Biochemist: Which surface does this nanobody cover? Its target is a TrmB N-terminal domain-containing transcription regulator from the Asgard archaea.

The target sequence is MSVKKEKRAQPCLVDLPETIIKSLDHGSCRCEFLECNYKVCPIFDFVFGLKCTHVNIYFYALQERRSIMDIANRVNKDRTTAVRLVQSMIKQGLITMEKEPLENGGIKNMYSAIPQEVLKDKLKETMENVEIAVDHLIKQDWTVVKVINPKA

The starting nanobody is QVQLVESGGGLVQAGGSLRLSCAASGRTSGIFLMGWFRQAPGKEREFVAVVVTGDGRTDYAHSVKGRFTISRDNAKNTVYLQMNSLKPEDTAVYYCAVFQSDDSGRTLDYWGQGTQVTVSS

Co-folded model of the target and the binder:
């Protein structure tokens, strides 16, 4: 039958999310400071389980150390929410914290991202391991794959 | 500015050990992370190990985890890399790197000249 050939000529059994498909188009990654593109976030979510807000905080803290209010304003969240986000990122090893003395004698927490060189290498290693696992999966006969007990 | 002096490289047989050291001097205030990177011939520079100066947390490349140990001497601004169970694949130039926040809060990075590590089979 006459099906339009320019798009969706062959539907897939399982469609990839549109944002992942666009990220695989080789040069659409335009995540800039303050304007993180959706195309970058799905890659970080897939590889590291990071949501776009976390990715935004990482890039924002990469260039300069940031206060909690800087981060809160950047991601348009209240201070309490920003603290929670940052603490989870510290726990994941993506953000470091340093105490900075104030001129009036108080102390202020300042946050820096781990260097991009570290994270880039972990991305590369993770993707290499995923490729190995996928190759193993593809080579198996799926008609004999055992169902894993979800409560085990 | 920060000046880095690396030492401890050399030739070793597979299964052997080496210890690299890197001393940071000059304006060292604001260094928040120190580490080691390596570059084999014809390959891009890759992460090996880092230590966070504030709390001592460490991280390693998967390929060296369990064999290499990074440590730091706070008093001397010196970072060490203990490399055990060396493999020919570890052959590379090893670079020390430090990451610093300057007075305005900008993140700066400094790199050593590199020290050759060669692991023979």
């Amino acid at each position: 039958m006459s099906v339009k050939k320019e798009k969706r000529a062959q539907p897939c059994l399982v469609d990839l999310p549109e944002t992942i498909i666009k990220s695989l188009d080789h040069g659409s990654c335009r995540c800039e400071f303050l304007e993180c593109n959706y195309k970058v976030c799905p890659i970080f979510d897939f590889v590291f389980g990071l949501k776009c807000t976390h990715v935004n905080i990482y890039f924002y803290a990469l260039q300069e150390r940031r206060s909690i209010m800087d981060i809160a304003n950047r991601v348009n969240k209240d201070r309490t929410t920003a603290v929670r986000l940052v603490q989870s990122m510290i726990k994941q090893g993506l953000i470091t914290m340093e105490k900075e003395p104030l001129e009036n004698g108080g102390i202020k927490n300042m946050y820096s991202a781990i260097p991009q060189e570290v994270l880039k290498d972990k991305l590369k290693e993770t993707m290499e391991n995923v490729e190995i696992a996928v190759d193993h999966l593809i080579k198996q006969d799926w008609t004999v794959v055992k169902v894993i007990n979800p409560k085990a | 500015q920060v000046q880095l002096v690396e030492s401890g490289g050399g030739l070793v047989q597979a299964g052997g050990s080496l210890r690299l050291s890197c001393a940071a001097s000059g304006r060292t205030s604001g260094i928040f992370l120190m580490g080691w990177f390596r570059q084999a011939p014809g390959k891009e520079r890759e992460f090996v190990a880092v230590v966070v100066t504030g709390d001592g947390r460490t991280d390693y490349a998967h390929s060296v985890k369990g064999r290499f140990t990074i440590s730091r001497d706070n008093a001397k601004n010196t970072v060490y890399l203990q490399m055990n169970s060396l493999k020919p694949e570890d052959t590379a130039v090893y670079y020390c790197a430090v990451f610093q926040s300057d007075d305005s809060g900008r993140t700066l990075d400094y790199w050593g000249q590199g020290t050759q590590v060669t692991v023979s089979s």

Structural biologist: Numbering each chain sequentially, the target offers a helix end and loop at Gln63 to Arg65, strands bearing Thr96, Glu98 and Ser112, and a loop through Pro115 leading into a charged helix from Glu117 to Glu125. The nanobody meets them with all three CDR loops and part of its framework. Every structure here is computed, and every outcome rests on a prediction about the interface, not a measured affinity.

Biochemist: Let's compare each edit with the parent sequence, the best design so far. The binder's Arg106, in CDR3, rests against the target's Glu64. Is predicted binding up, down or flat after Arg106 to Gln?

Structural biologist: Flat. Gln106 forms a hydrogen bond with Glu64, but the parent sequence stays. The positive charge seems dispensable here.

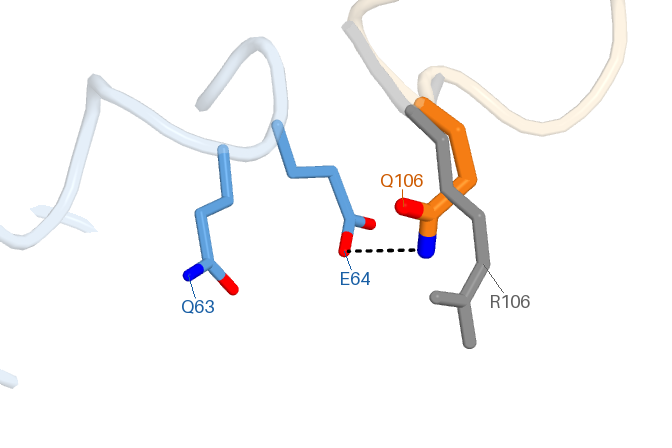
Arg106 to Gln near Gln63 and Glu64, with the old side chain gray, the new one orange and target residues blue. Dashes in these pictures mark polar contacts in a single prediction; a bond that most other predictions lack is treated as absent in the text.

Biochemist: Thr107 in CDR3 bonds backbone to backbone with the target's Gln63. Would ordering Thr107 to Gln give me a better binder?

Structural biologist: Yes, a better predicted binder, so we keep it. Gln107 hydrogen-bonds to the target's Ala113 backbone and lies against Pro115, which the binder's Phe32 now also touches. The longer side chain probably helps by reaching this loop.

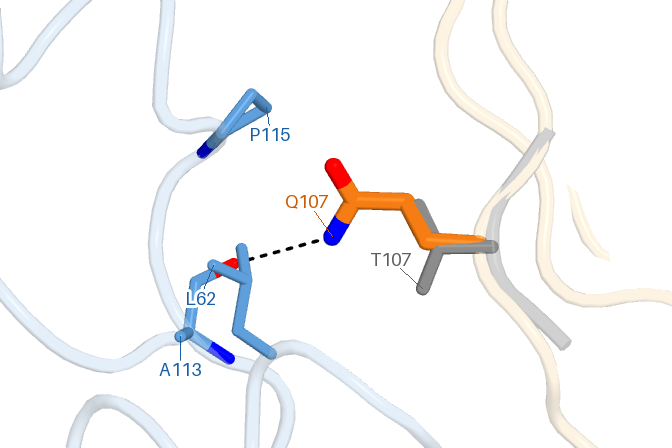
Thr107 to Gln near the target's Leu62, Ala113 and Pro115, with the old binder laid onto the new pose.

Biochemist: Leu33 in CDR1 sits against the target's Ile114 and Pro115. Does Leu33 to Asn impair binding?

Structural biologist: Yes, predicted binding is severely impaired, and no reliable bound arrangement emerges. A polar amide is presumably a poor partner for those hydrophobic residues.

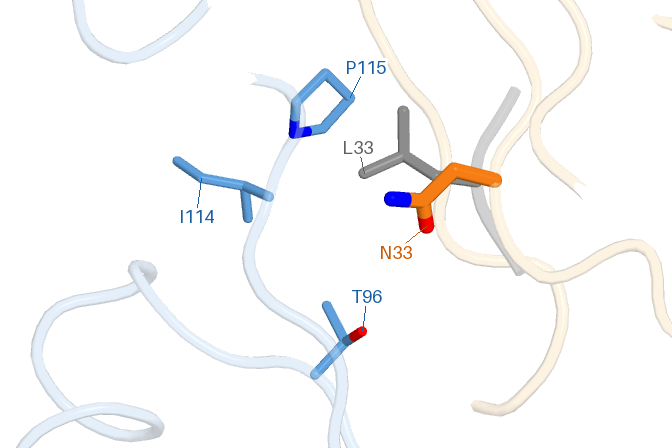
Leu33 to Asn near the target's Thr96, Ile114 and Pro115.

Biochemist: Ser101 in CDR3 leans on the target's Arg65. Is Ser101 to Gly bad news for binding?

Structural biologist: Yes, predicted binding suffers badly, and the model cannot place the binder with confidence. Glycine may loosen CDR3 more than this parent sequence can tolerate, though that is a guess.

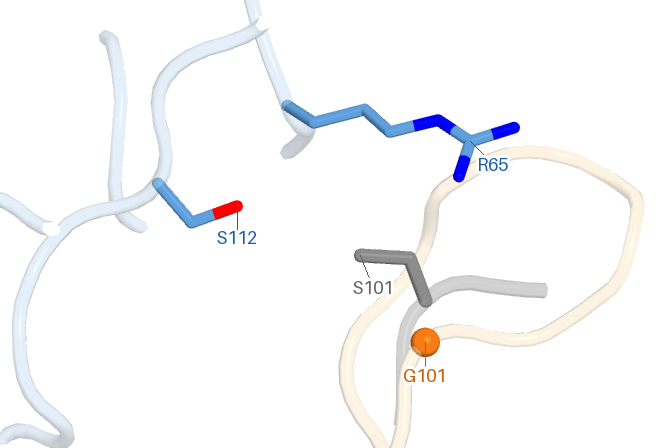
Ser101 to Gly near the target's Arg65 and Ser112.

Biochemist: Asp103, also in CDR3, only grazes the target's Arg65. What's the outcome of Asp103 to Ser?

Structural biologist: No meaningful shift in predicted binding, so we don't adopt it. Ser103 grazes Arg65 too. The binder's Gln107 loses its bond to Ala113, which suggests that bond alone doesn't account for the benefit of Gln107.

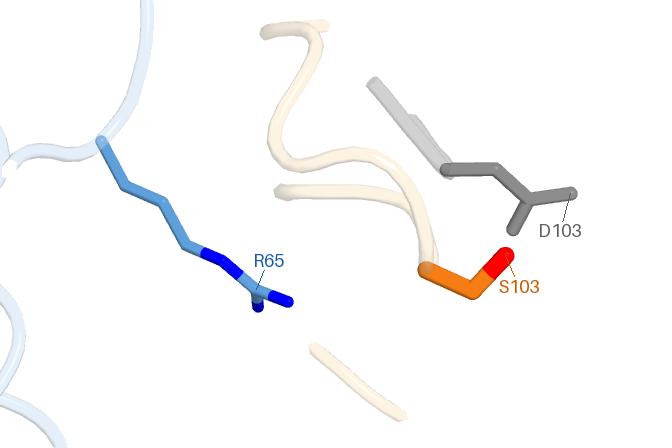
Asp103 to Ser near the target's Arg65.

Biochemist: Asp59 in CDR2 forms a salt bridge with the target's Lys122. In which direction does Asp59 to Trp push binding?

Structural biologist: Downward, in the prediction. Trp59 settles against the target's Gly93 and Ile114, and the binder's Gln107 finds new contacts with Ala61, Glu64 and Ser112. But the salt bridge goes, the binder's Phe32 leaves Glu98 and Pro115, and its His62 loses a backbone bond to Glu125. The new contacts apparently don't repay those losses.

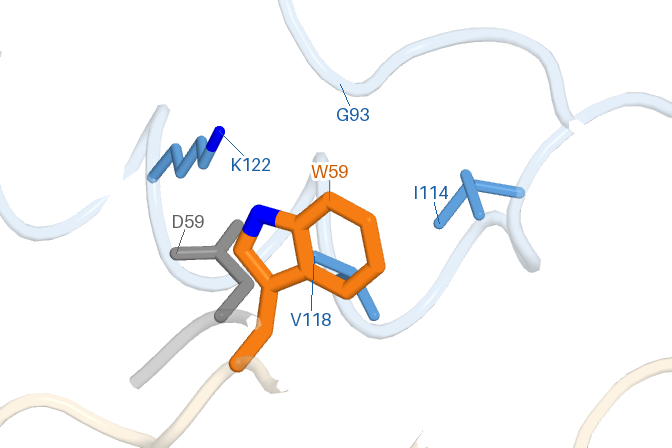
Asp59 to Trp near the target's Gly93, Ile114, Val118 and Lys122.

Biochemist: Arg57 in CDR2 touches the target's Ile90 and hydrogen-bonds to the backbone of Ile90 and Lys91. Up, down or flat after Arg57 to Gly?

Structural biologist: Predicted binding is down. Gly57 makes no lasting contact with the target, so having a side chain that reaches this helix end probably matters.

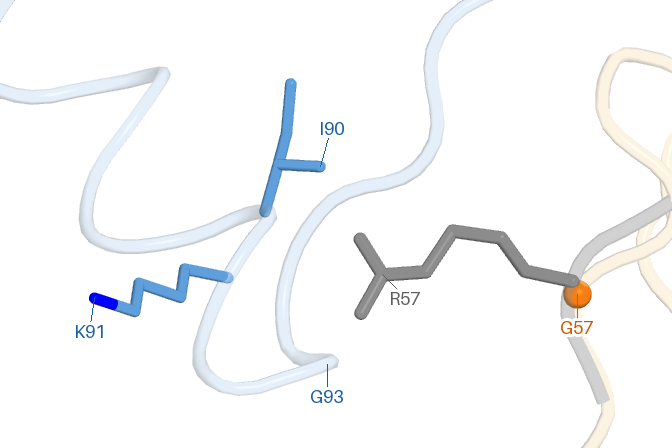
Arg57 to Gly near the target's Ile90, Lys91 and Gly93.

Biochemist: Back to Asp59 and its salt bridge with the target's Lys122. Would ordering Asp59 to Gly give me a better binder?

Structural biologist: No, a worse one is predicted. Gly59 loses steady contact with the target. Both a bulky replacement and a tiny one do harm, which points to the charge pair as the useful feature.

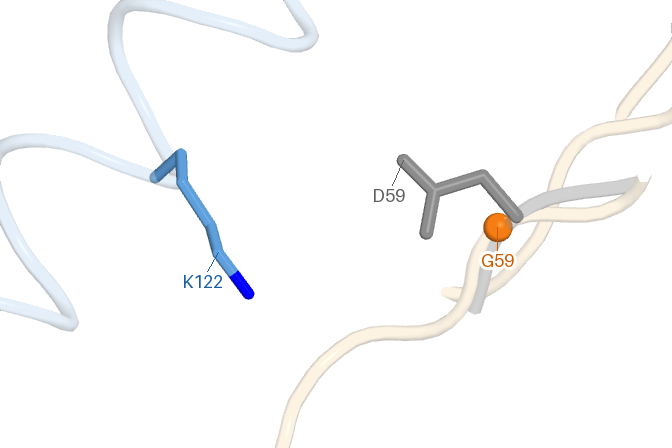
Asp59 to Gly near the target's Lys122.

Biochemist: Gly54 in CDR2 hydrogen-bonds through its backbone to the target's Glu98. Does Gly54 to Arg impair binding?

Structural biologist: Yes, the predicted damage is large, and no trustworthy complex emerges. Although arginine could in principle pair with glutamate, this spot may need glycine's small size or unusual backbone angles.

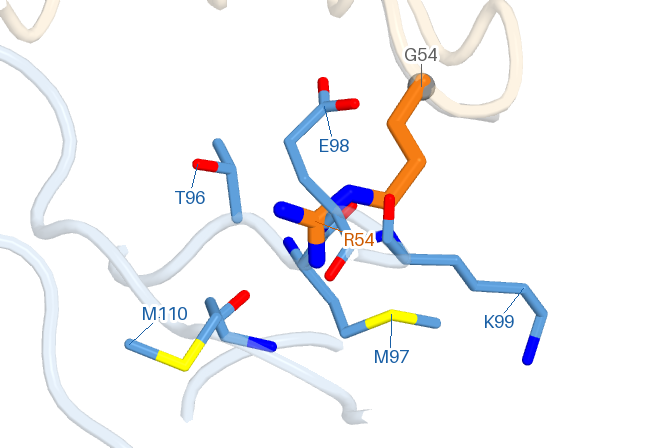
Gly54 to Arg, laid onto the earlier pose, near the target's Thr96, Met97, Glu98, Lys99 and Met110.

Biochemist: Val52 in CDR2 rests on the target's Thr96. Is Val52 to Pro bad news?

Structural biologist: No, good news: predicted binding rises sharply, and Pro52 joins Gln107 in the parent sequence. It still rests on Thr96, but the binder's Asp55 now lies against Met97 and bonds with it backbone to backbone. The binder's Arg57 gains a bond to the Gln92 backbone and loses the one to Ile90. Proline restricts the backbone, so it may hold CDR2 in a shape that suits the target's strand.

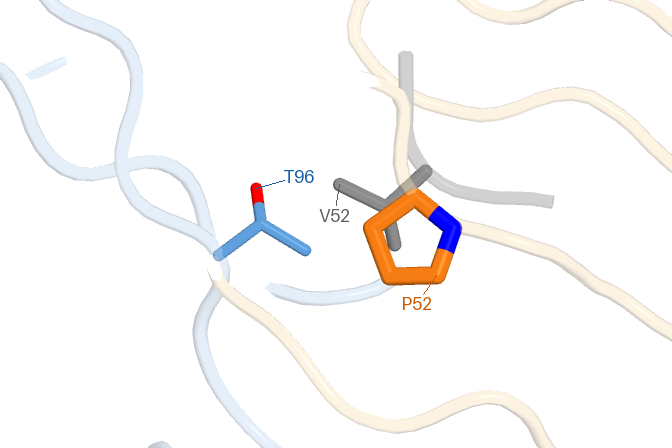
Val52 to Pro near the target's Thr96.

Biochemist: In this parent sequence, Ser101 still leans on the target's Arg65. What's the outcome of Ser101 to Gly now?

Structural biologist: No meaningful shift is predicted, and we keep serine. Gly101 merely brushes Arg65. The same edit was very costly before Pro52, so perhaps a better seated CDR2 makes up for a looser CDR3. An edit's effect can depend on the rest of the binder.

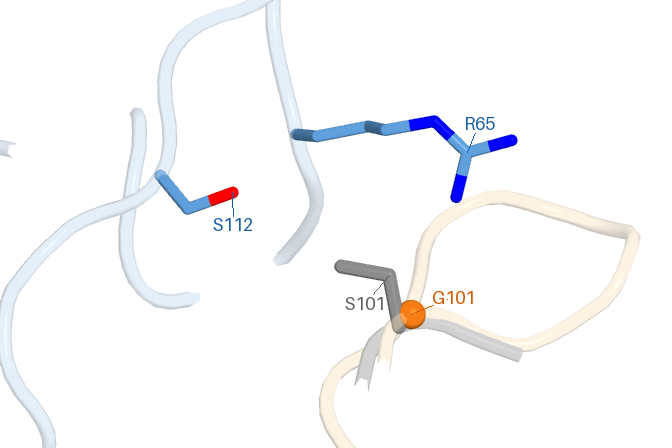
Ser101 to Gly in the Pro52 binder, near the target's Arg65 and Ser112.

Biochemist: Phe99 in CDR3 lies against the target's Pro115. Which way does Phe99 to Met push binding?

Structural biologist: Steeply downward, by prediction. Met99 still touches Pro115, but the binder's Phe47 loses its backbone bond to Asp121, and its Gln107 trades the Ala113 bond for contacts with Ala61, Glu64 and Ser112. Aromatic rings stack well on proline, and flexible methionine probably seats the binder less precisely.

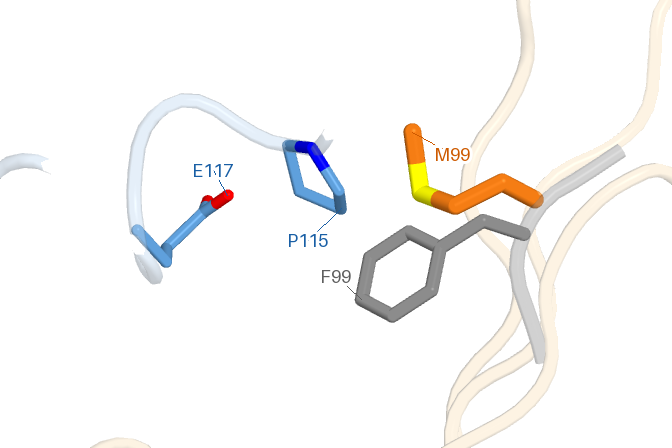
Phe99 to Met near the target's Pro115 and Glu117.

Biochemist: Arg57 now touches the target's Gln92 and Gly93, bonds to the Gln92 backbone, and sits near the like charge of Lys122. Up, down or flat after Arg57 to Leu?

Structural biologist: Flat in the prediction, so arginine stays. Leu57 keeps only the Gly93 contact, but relief from charge repulsion may offset the lost bond. Given glycine's result, some bulk may matter more than charge, although that round used an earlier parent sequence.

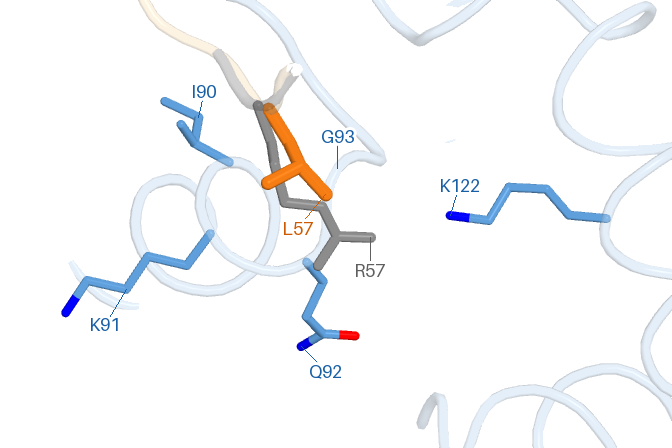
Arg57 to Leu near the target's Ile90, Lys91, Gln92, Gly93 and Lys122.

Biochemist: Phe32 in CDR1 spans the target's Glu98, Ser112 and Pro115. Would ordering Phe32 to Leu give me a better binder?

Structural biologist: No, a much worse predicted binder. Leu32 reaches only Ser112, and the binder's Leu33 loses Ile114. Its Ser101 switches from leaning on Arg65 to hydrogen-bonding with it. The broad ring seems necessary to cover this patch, and hydrophobicity alone appears insufficient.

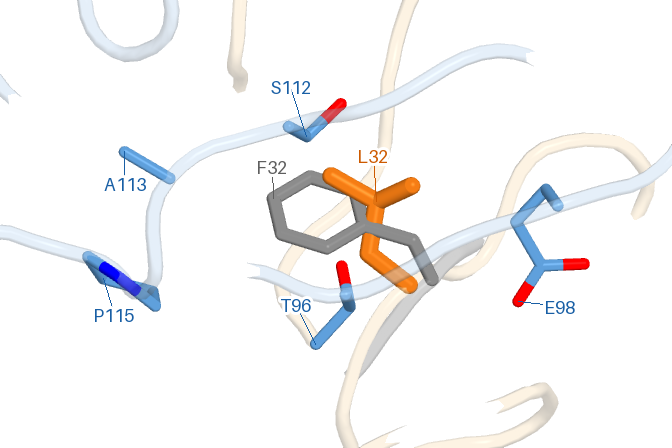
Phe32 to Leu near the target's Thr96, Glu98, Ser112, Ala113 and Pro115.

Biochemist: Gly56 in CDR2 makes only glancing contact with the target's Ile90 and Ile95. Does Gly56 to Arg impair binding?

Structural biologist: Yes, heavily, in the prediction. Arg56 finds no steady partner, the binder's Asp55 loses its hold on Met97, and its Arg57 loses the Gln92 bond. Those are the contacts that arrived with Pro52, so glycine probably permits the loop shape they require.

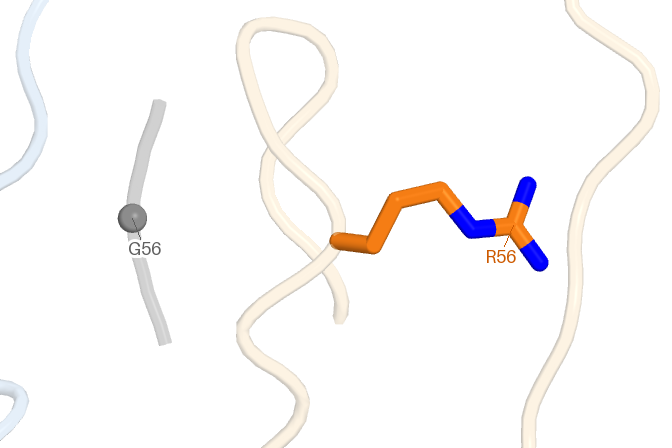
Gly56 to Arg, with the old binder laid onto the new pose and no target residue close enough to draw.

Biochemist: Leu33 still sits against the target's Ile114 and Pro115. Is Leu33 to Lys bad news?

Structural biologist: Yes, predicted binding suffers greatly, with no dependable placement of the binder. Burying a charge is costly, and together with the asparagine result this suggests the site needs a nonpolar side chain.

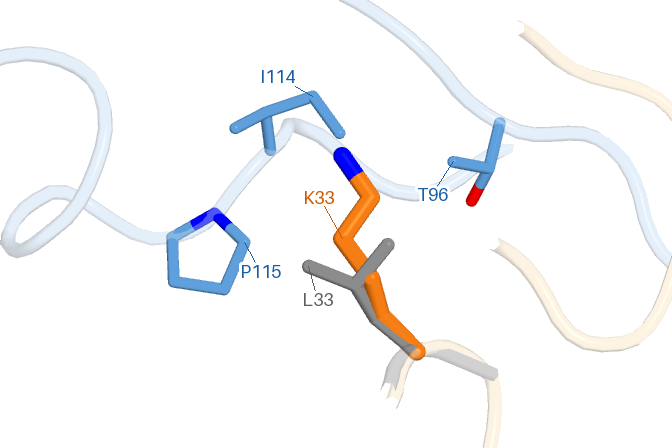
Leu33 to Lys, laid onto the earlier pose, near the target's Thr96, Ile114 and Pro115.

Biochemist: Asp103 still just skims the target's Arg65. What's the outcome of Asp103 to Gly?

Structural biologist: No real shift in predicted binding, and the parent sequence stands. Gly103 has no stable target contact. Since serine was tolerated too, this side chain probably contributes little.

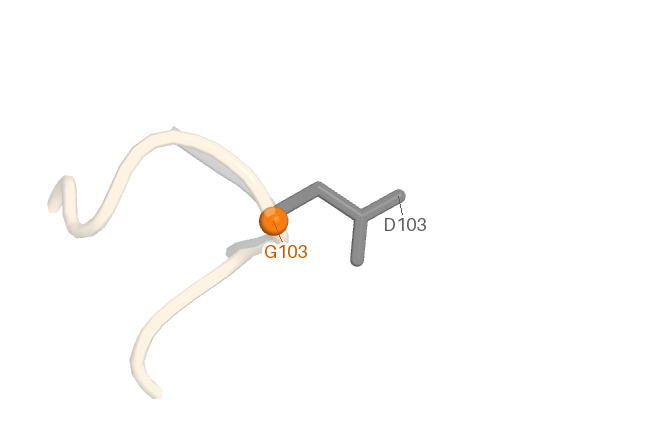
Asp103 to Gly, with no target residue close enough to draw.

Biochemist: Arg106 now only brushes the target's Gln63 and Glu64. In which direction does Arg106 to Tyr push binding?

Structural biologist: Far downward, the prediction says. Tyr106 presses against Glu64 and hydrogen-bonds to it, but the whole binder shifts and its Gln107 loses the Ala113 bond. Glutamine here also bonded to Glu64, without harm, so the rigid ring may be what displaces the binder.

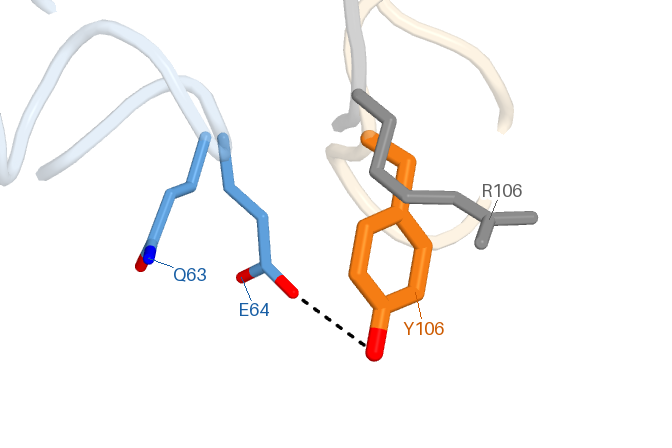
Arg106 to Tyr near the target's Gln63 and Glu64.

Biochemist: Which design comes out best overall?

Structural biologist: The one carrying Thr107 to Gln and Val52 to Pro. It is predicted to bind far better than the start, with a confidently modelled interface.

Its sequence is QVQLVESGGGLVQAGGSLRLSCAASGRTSGIFLMGWFRQAPGKEREFVAVVPTGDGRTDYAHSVKGRFTISRDNAKNTVYLQMNSLKPEDTAVYYCAVFQSDDSGRQLDYWGQGTQVTVSS

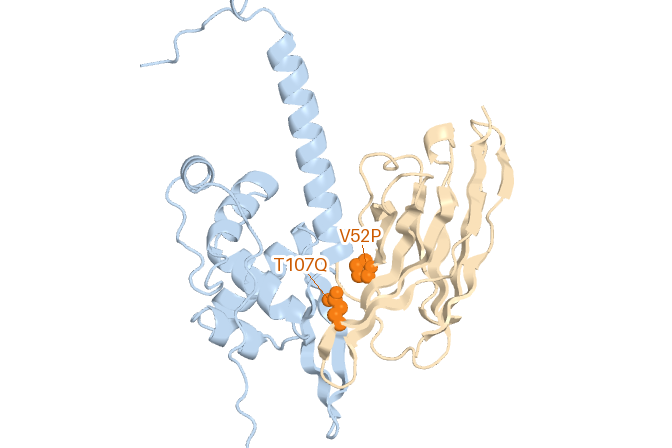
The final complex, with the target pale blue, the binder pale orange and the changed side chains, Pro52 and Gln107, as orange spheres.

Biochemist: So what does this target want from a binder?

Structural biologist: The predictions favor close packing around the target's Pro115, with aromatic rings at binder positions 32 and 99, nonpolar leucine at 33 and glutamine reaching in from 107. In CDR2 they favor proline at 52 and glycines at 54 and 56, which seem to fit the loop to the target's Thr96 to Glu98 strand. They also favor aspartate at 59 opposite the target's Lys122, and a substantial side chain at 57, either arginine or leucine. The framework's Phe37 and Phe47 lie against the charged helix, though no round tests them.

Binder position 103 looks permissive, 106 accepts glutamine, and 101 tolerates glycine only with Pro52 present. The predictions argue against polar or charged residues at 33, replacing either ring with an aliphatic chain, arginine in place of those CDR2 glycines, tyrosine at 106, and giving up the salt bridge at 59.